The target is a DUF4279 domain-containing protein from Gammaproteobacteria.

Target sequence: MNQSDNSVFTIYREGYFDFEEISQTLKMVPDKATVATDKAKNTCWKLLSSNKDCHLEEQLEYWIVLLLPKSNELRELKENGWIIELDCLVQSDEGSAVVNLEPKLLQELSKLHVALTIRMWA

Starting minibinder sequence: MSEEQRRYKAYRRRLREAAREALAAGVPIDELIDALEELAEESGDDDDLLFAALDVMNDLRRLKRAQ

Modelled complex:
Amino acid sequence: MNQSDNSVFTIYREGYFDFEEISQTLKMVPDKATVATDKAKNTCWKLLSSNKDCHLEEQLEYWIVLLLPKSNELRELKENGWIIELDCLVQSDEGSAVVNLEPKLLQELSKLHVALTIRMWA
Amino acid sequence: MSEEQRRYKAYRRRLREAAREALAAGVPIDELIDALEELAEESGDDDDLLFAALDVMNDLRRLKRAQ
């Protein structure tokens, strides 16, 4: 299968904010964080998937295991104006791409207070 | 094709080419994976580069498993 799936957990908002408040609230260190600039309007805090070369469904399970213990903290960040997103790219050079989201997976994802954004490029 | 997809594919093509050349020159595959991870972490606000680097890392991981 020539499908390549990648996902990035992203917390962001427009403007100049201290992304350390995210780190402190979640008690987690980001893989990458940037403050807004004149060219890039968002302050961003990101975790890159450490789940290697696997289907998106397995990556989402990884995110659930990692982040579900932080569900209350994520809700607090969202209530304070942060946007929480699982940013996913599903790429195939073969003309089709498939993602299978079982109901149990969707139910667990909802507890993360995330927007699930999937770009599918085939 | 959207501009976002075009940028991603251009980055992916260039990274694939660079990786192929480095492998041919004898660079260890784990060093290439590490270099791409660093590029992903240092991509700033360029998410097209970020995802292209992640994709090429997966290509290299698949290659490593096939060896």

All structures and changes in binding described here are computational predictions, and none has been checked by experiment.

## Variant 1: D55Q + N58H

In the binder's third helix, D55 hydrogen-bonds to target S4, and N58 to target N6 and the backbone of D53. The double mutant underperforms the starting design in silico. Q55 adds hydrogen bonds to target N6 and Q91, but H58 loses target D53, and the salt bridge from binder R12 to target D93 disappears. These losses may outweigh the gains, though neither mutation can be blamed individually.

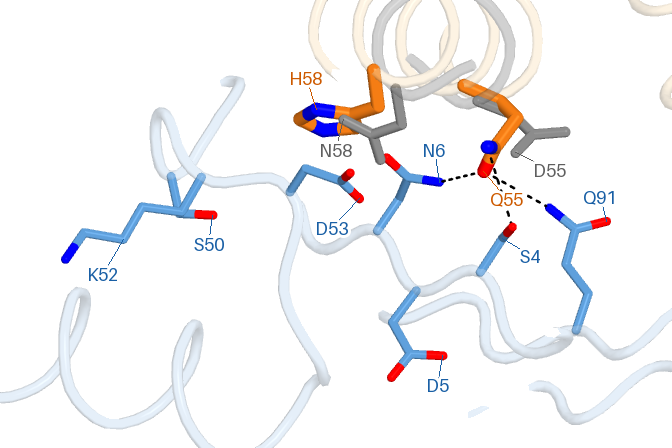
D55Q + N58H near target S4, N6, D53 and Q91, with old side chains in gray, new ones in orange and target residues in blue. Only one of the repeated predictions is pictured each time, with dashes for its possible hydrogen bonds; the text follows the consensus of the predictions, so the two can differ.

## Variant 2: Q5E

Q5, in the binder's first helix, rests against target W121. The prediction is essentially unchanged, and the starting design is retained. Glutamate keeps the contact, which suggests that it depends on side-chain shape more than on the amide.

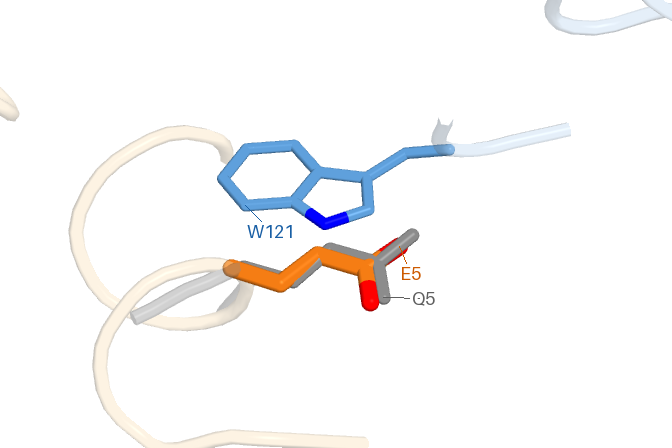
Q5E beside target W121.

## Variant 3: E41D + S43D

Binder E41, in the second helix, lies near the like-charged target D31, while S43 in the following loop hydrogen-bonds to target K32. This variant is predicted to bind worse. D41 only grazes the target, and D43 finds no stable partner. Losing the serine's hydrogen bond, or adding charge to an already acidic loop, may cost more than any relief of repulsion.

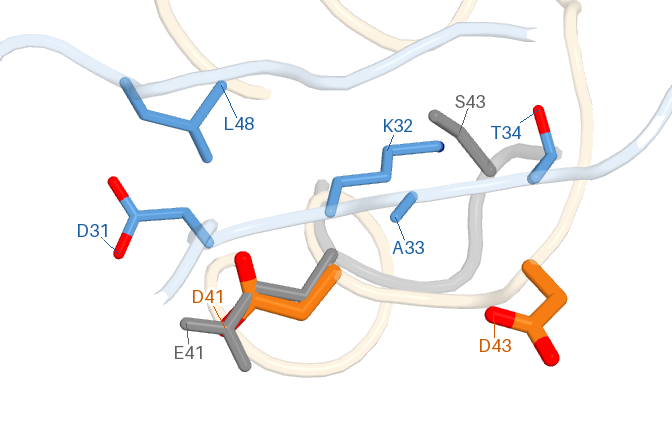
E41D + S43D near target D31, K32 and L48.

## Variant 4: Y8L

Y8, in the binder's first helix, lies across target L89, Q91 and W121. Leucine comes out behind in the prediction. It reaches only W121, and binder R12 trades its salt bridge with target D93 for a hydrogen bond to Q91. The smaller side chain probably covers too little of this strand surface.

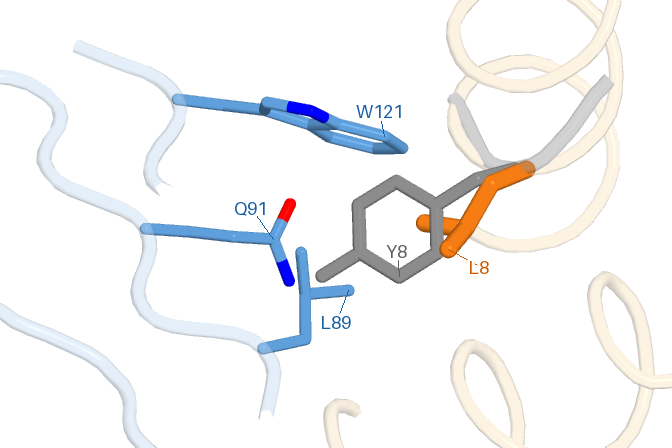
Y8L with target L89, Q91 and W121.

## Variant 5: Y8F

Here the same tyrosine, over target L89, Q91 and W121, loses only its hydroxyl. The mutation is computed to be favorable, giving a new best design so far. F8 preserves the ring's contacts, while binder R16 gains a salt bridge to target D93 and binder N58 a hydrogen bond to target S4. Taken with Y8L, this suggests that the site prefers an aromatic ring, without a hydroxyl that may be costly to shield from water.

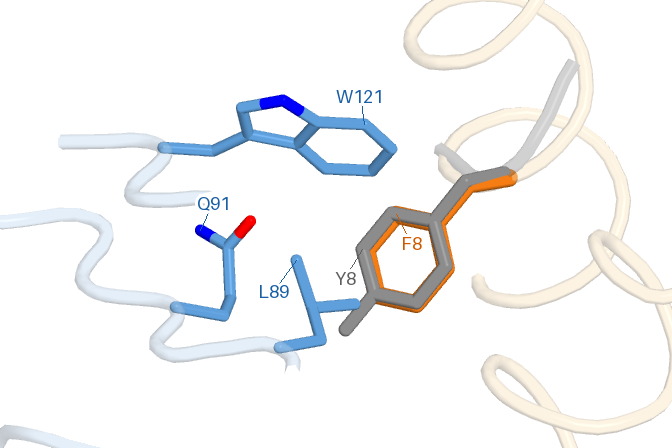
Y8F against target L89, Q91 and W121.

## Variant 6: R16Q + F51M

Binder R16 pairs with target D93, and F51, in the third helix, sits on target N6, V8, D87 and L89. The variant falls far behind the Y8F design in the prediction. Q16 makes no lasting contact, and both M51 and binder L54 lose target N6. Removing a charge pair and replacing a flat ring with a flexible chain could each contribute.

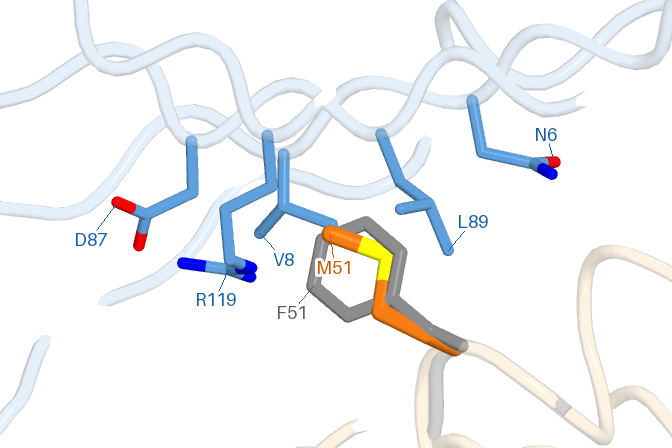
F51M among target N6, V8, D87 and L89.

## Variant 7: E4F + N58R

E4, in the binder's first helix, touches target W121 and forms a salt bridge with R119; binder N58 hydrogen-bonds to target S4, N6 and the D53 backbone. Predicted binding is much worse. F4 adds contact with target L89 and R58 pairs with target D53, but N58's bonds to N6 and the backbone vanish, as do the binder's salt bridges to target D93. The larger residues may disturb a close polar fit, although their effects cannot be separated.

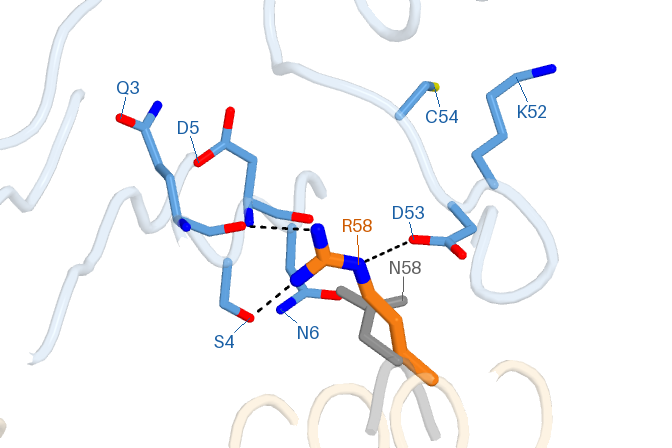
N58R near target S4, N6 and D53.

## Variant 8: Q5L + A40M

Binder Q5 contacts target W121, whereas A40, in the second helix, only brushes target K32 and L48. The pair strongly underperforms in silico. L5 stays on W121, and M40 leans on L48 while its backbone bonds to K32, but binder R12 and R16 both lose target D93. The added bulk may unsettle the first helix, though the contacts do not fully explain so large a drop.

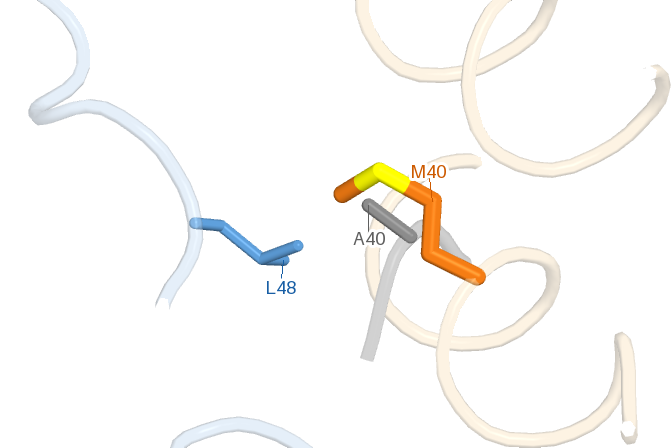
A40M beside target L48.

## Variant 9: D45P + M57E

D45, in the binder's loop before the third helix, touches target A40; M57, within that helix, has no consistent partner. This variant outperforms the best design so far in silico, and both mutations are carried forward alongside Y8F. P45 keeps the A40 contact, and E57 forms a salt bridge with target K52. The new charge pair and a stiffer loop are both plausible sources of the gain.

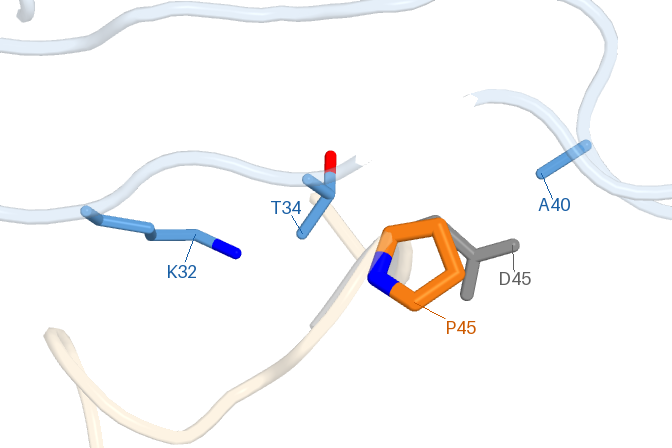
D45P near target K32, T34 and A40.

## Variant 10: E4R

Binder E4 still pairs with target R119 and touches W121. Reversing its charge leaves predicted binding about level, so glutamate stays. R4 retains W121 despite lying near the like-charged R119. The salt bridge therefore seems to contribute little, perhaps because water competes for these charges.

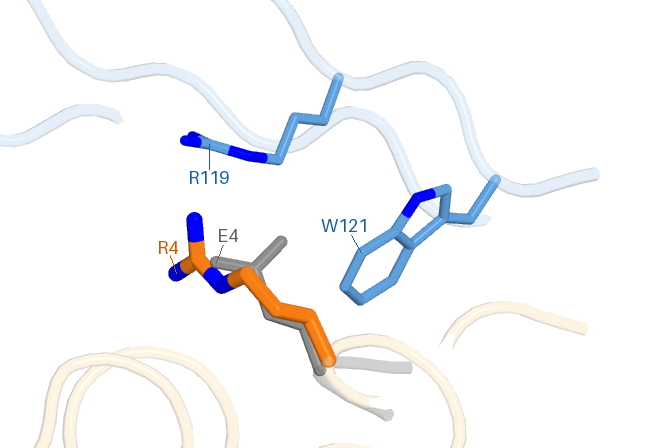
E4R with target R119 and W121.

## Variant 11: E57K

Binder E57 lies against target K52 in a salt bridge. Lysine here is computed to be unfavorable. It merely skims target N51, and neighboring binder residues also lose contacts, L54 with target N6 and N58 with target S4. Position 57 appears to favor a charge complementary to K52, though this does not show how much M57E alone contributed earlier.

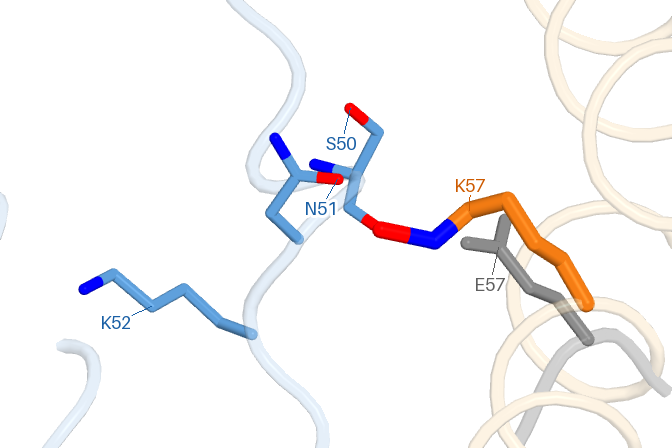
E57K near target N51 and K52.

## Variant 12: F51S + R65A

Binder F51 covers target N6, V8, D87 and L89, and R65, near the end of the third helix, pairs with target D53. The variant is predicted to bind far worse. S51 scarcely reaches the surface, A65 has no firm contact, and binder N58 also loses D53. Stripping the ring from this partly nonpolar patch is probably costly, but the weakened hold on D53 may share the blame.

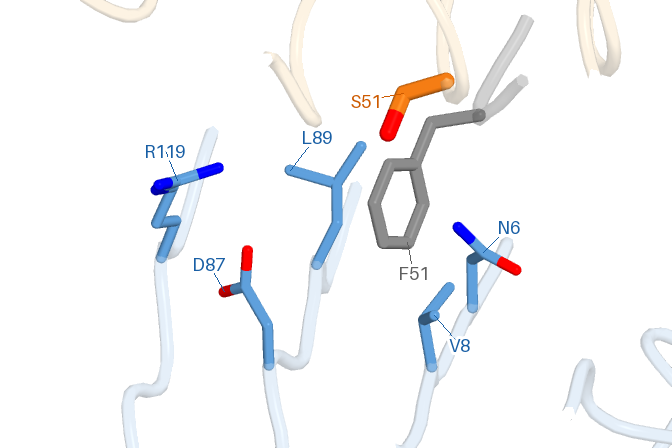
F51S over target N6, V8, D87 and L89.

## Variant 13: R62K

R62, in the binder's third helix, forms a salt bridge with target D53 and hydrogen-bonds to the backbone of target M1 and Q3. Lysine performs about equally in silico and is not adopted. It keeps the salt bridge but loses the backbone bonds, implying that these bonds to a probably mobile terminus matter little.

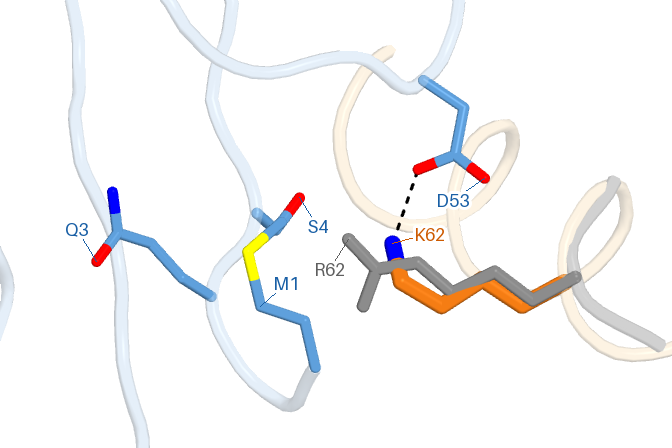
R62K with target M1, Q3 and D53.

## Variant 14: P45L + R61A

Binder P45 touches target A40, and R61, in the third helix, lies along target K52 and D53. Together the mutations come out behind in the prediction. L45 has no persistent contact, and A61 is too short to do more than graze either partner. A looser binder loop and reduced coverage of the target's loop could both be responsible.

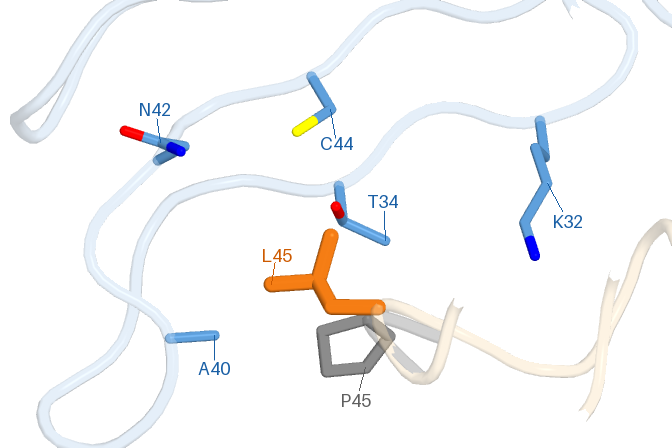
P45L near target K32, T34 and A40.

## Variant 15: R62F

Phenylalanine replaces the binder arginine that engages target M1, Q3 and D53. The variant underperforms in silico. F62 makes only marginal contact with D53 and can form no salt bridge. Since lysine is tolerated, positive charge facing D53 is the likely requirement.

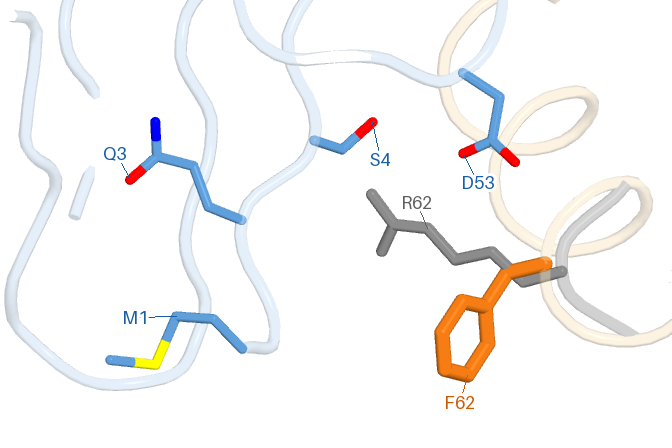
R62F near target M1, Q3 and D53.

## Variant 16: Q5D + D47K

Binder Q5 rests on target W121, while D47, early in the third helix, pairs with target K46 close to the like-charged D87. The combination is computed to be highly unfavorable. The binder shifts on the target: D5 pairs with target R119, and K47 pairs with target E85 and hydrogen-bonds to T117. Binder F8 meanwhile leaves target L89, and binder E4 loses its contacts. The new charge pairs apparently cannot make up for the disrupted packing, and either mutation could drive the shift.

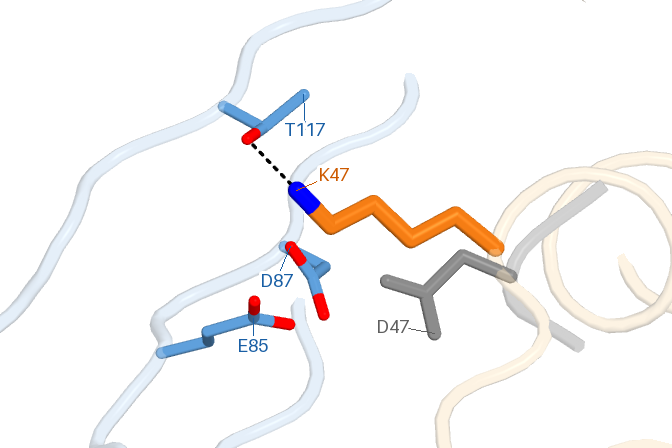
D47K with target E85, D87 and T117, the old binder overlaid on the new pose.

## What the predictions favor

The best design overall, Y8F + D45P + M57E, is predicted to bind far better than the starting design, with a confidently modelled interface.

Final sequence: MSEEQRRFKAYRRRLREAAREALAAGVPIDELIDALEELAEESGPDDDLLFAALDVENDLRRLKRAQ

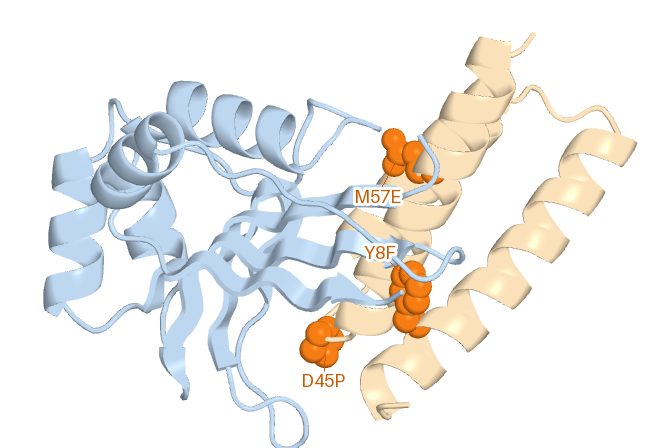
The final complex, with the target in pale blue, the binder in pale orange and side chains that differ from the start as orange spheres.

The predictions favor aromatic rings on the target's strands. Binder position 8 does best as phenylalanine, covering target L89, Q91 and W121. Binder F51 appears to play a similar part over target N6, V8, D87 and L89, although it is only ever replaced alongside another mutation.

Around these rings, the models favor complementary polar groups: an acid at binder position 57 for target K52, and arginine or lysine at 62 for target D53. The best design also keeps binder R61 and R65 beside target D53, R12 facing target D93, D47 facing target K46, and compact hydrogen-bonding residues at 43, 55 and 58. Proline at 45 suits the loop, though its separate contribution is unknown. Binder positions 4 and 5, against target W121, tolerate arginine and glutamate respectively.

The predictions argue against shrinking the aromatic residues, placing a positive charge opposite target K52, or removing the one that position 62 presents to target D53. They also caution against gaining contacts at the expense of existing ones, since several variants with new hydrogen bonds or salt bridges are computed to bind worse.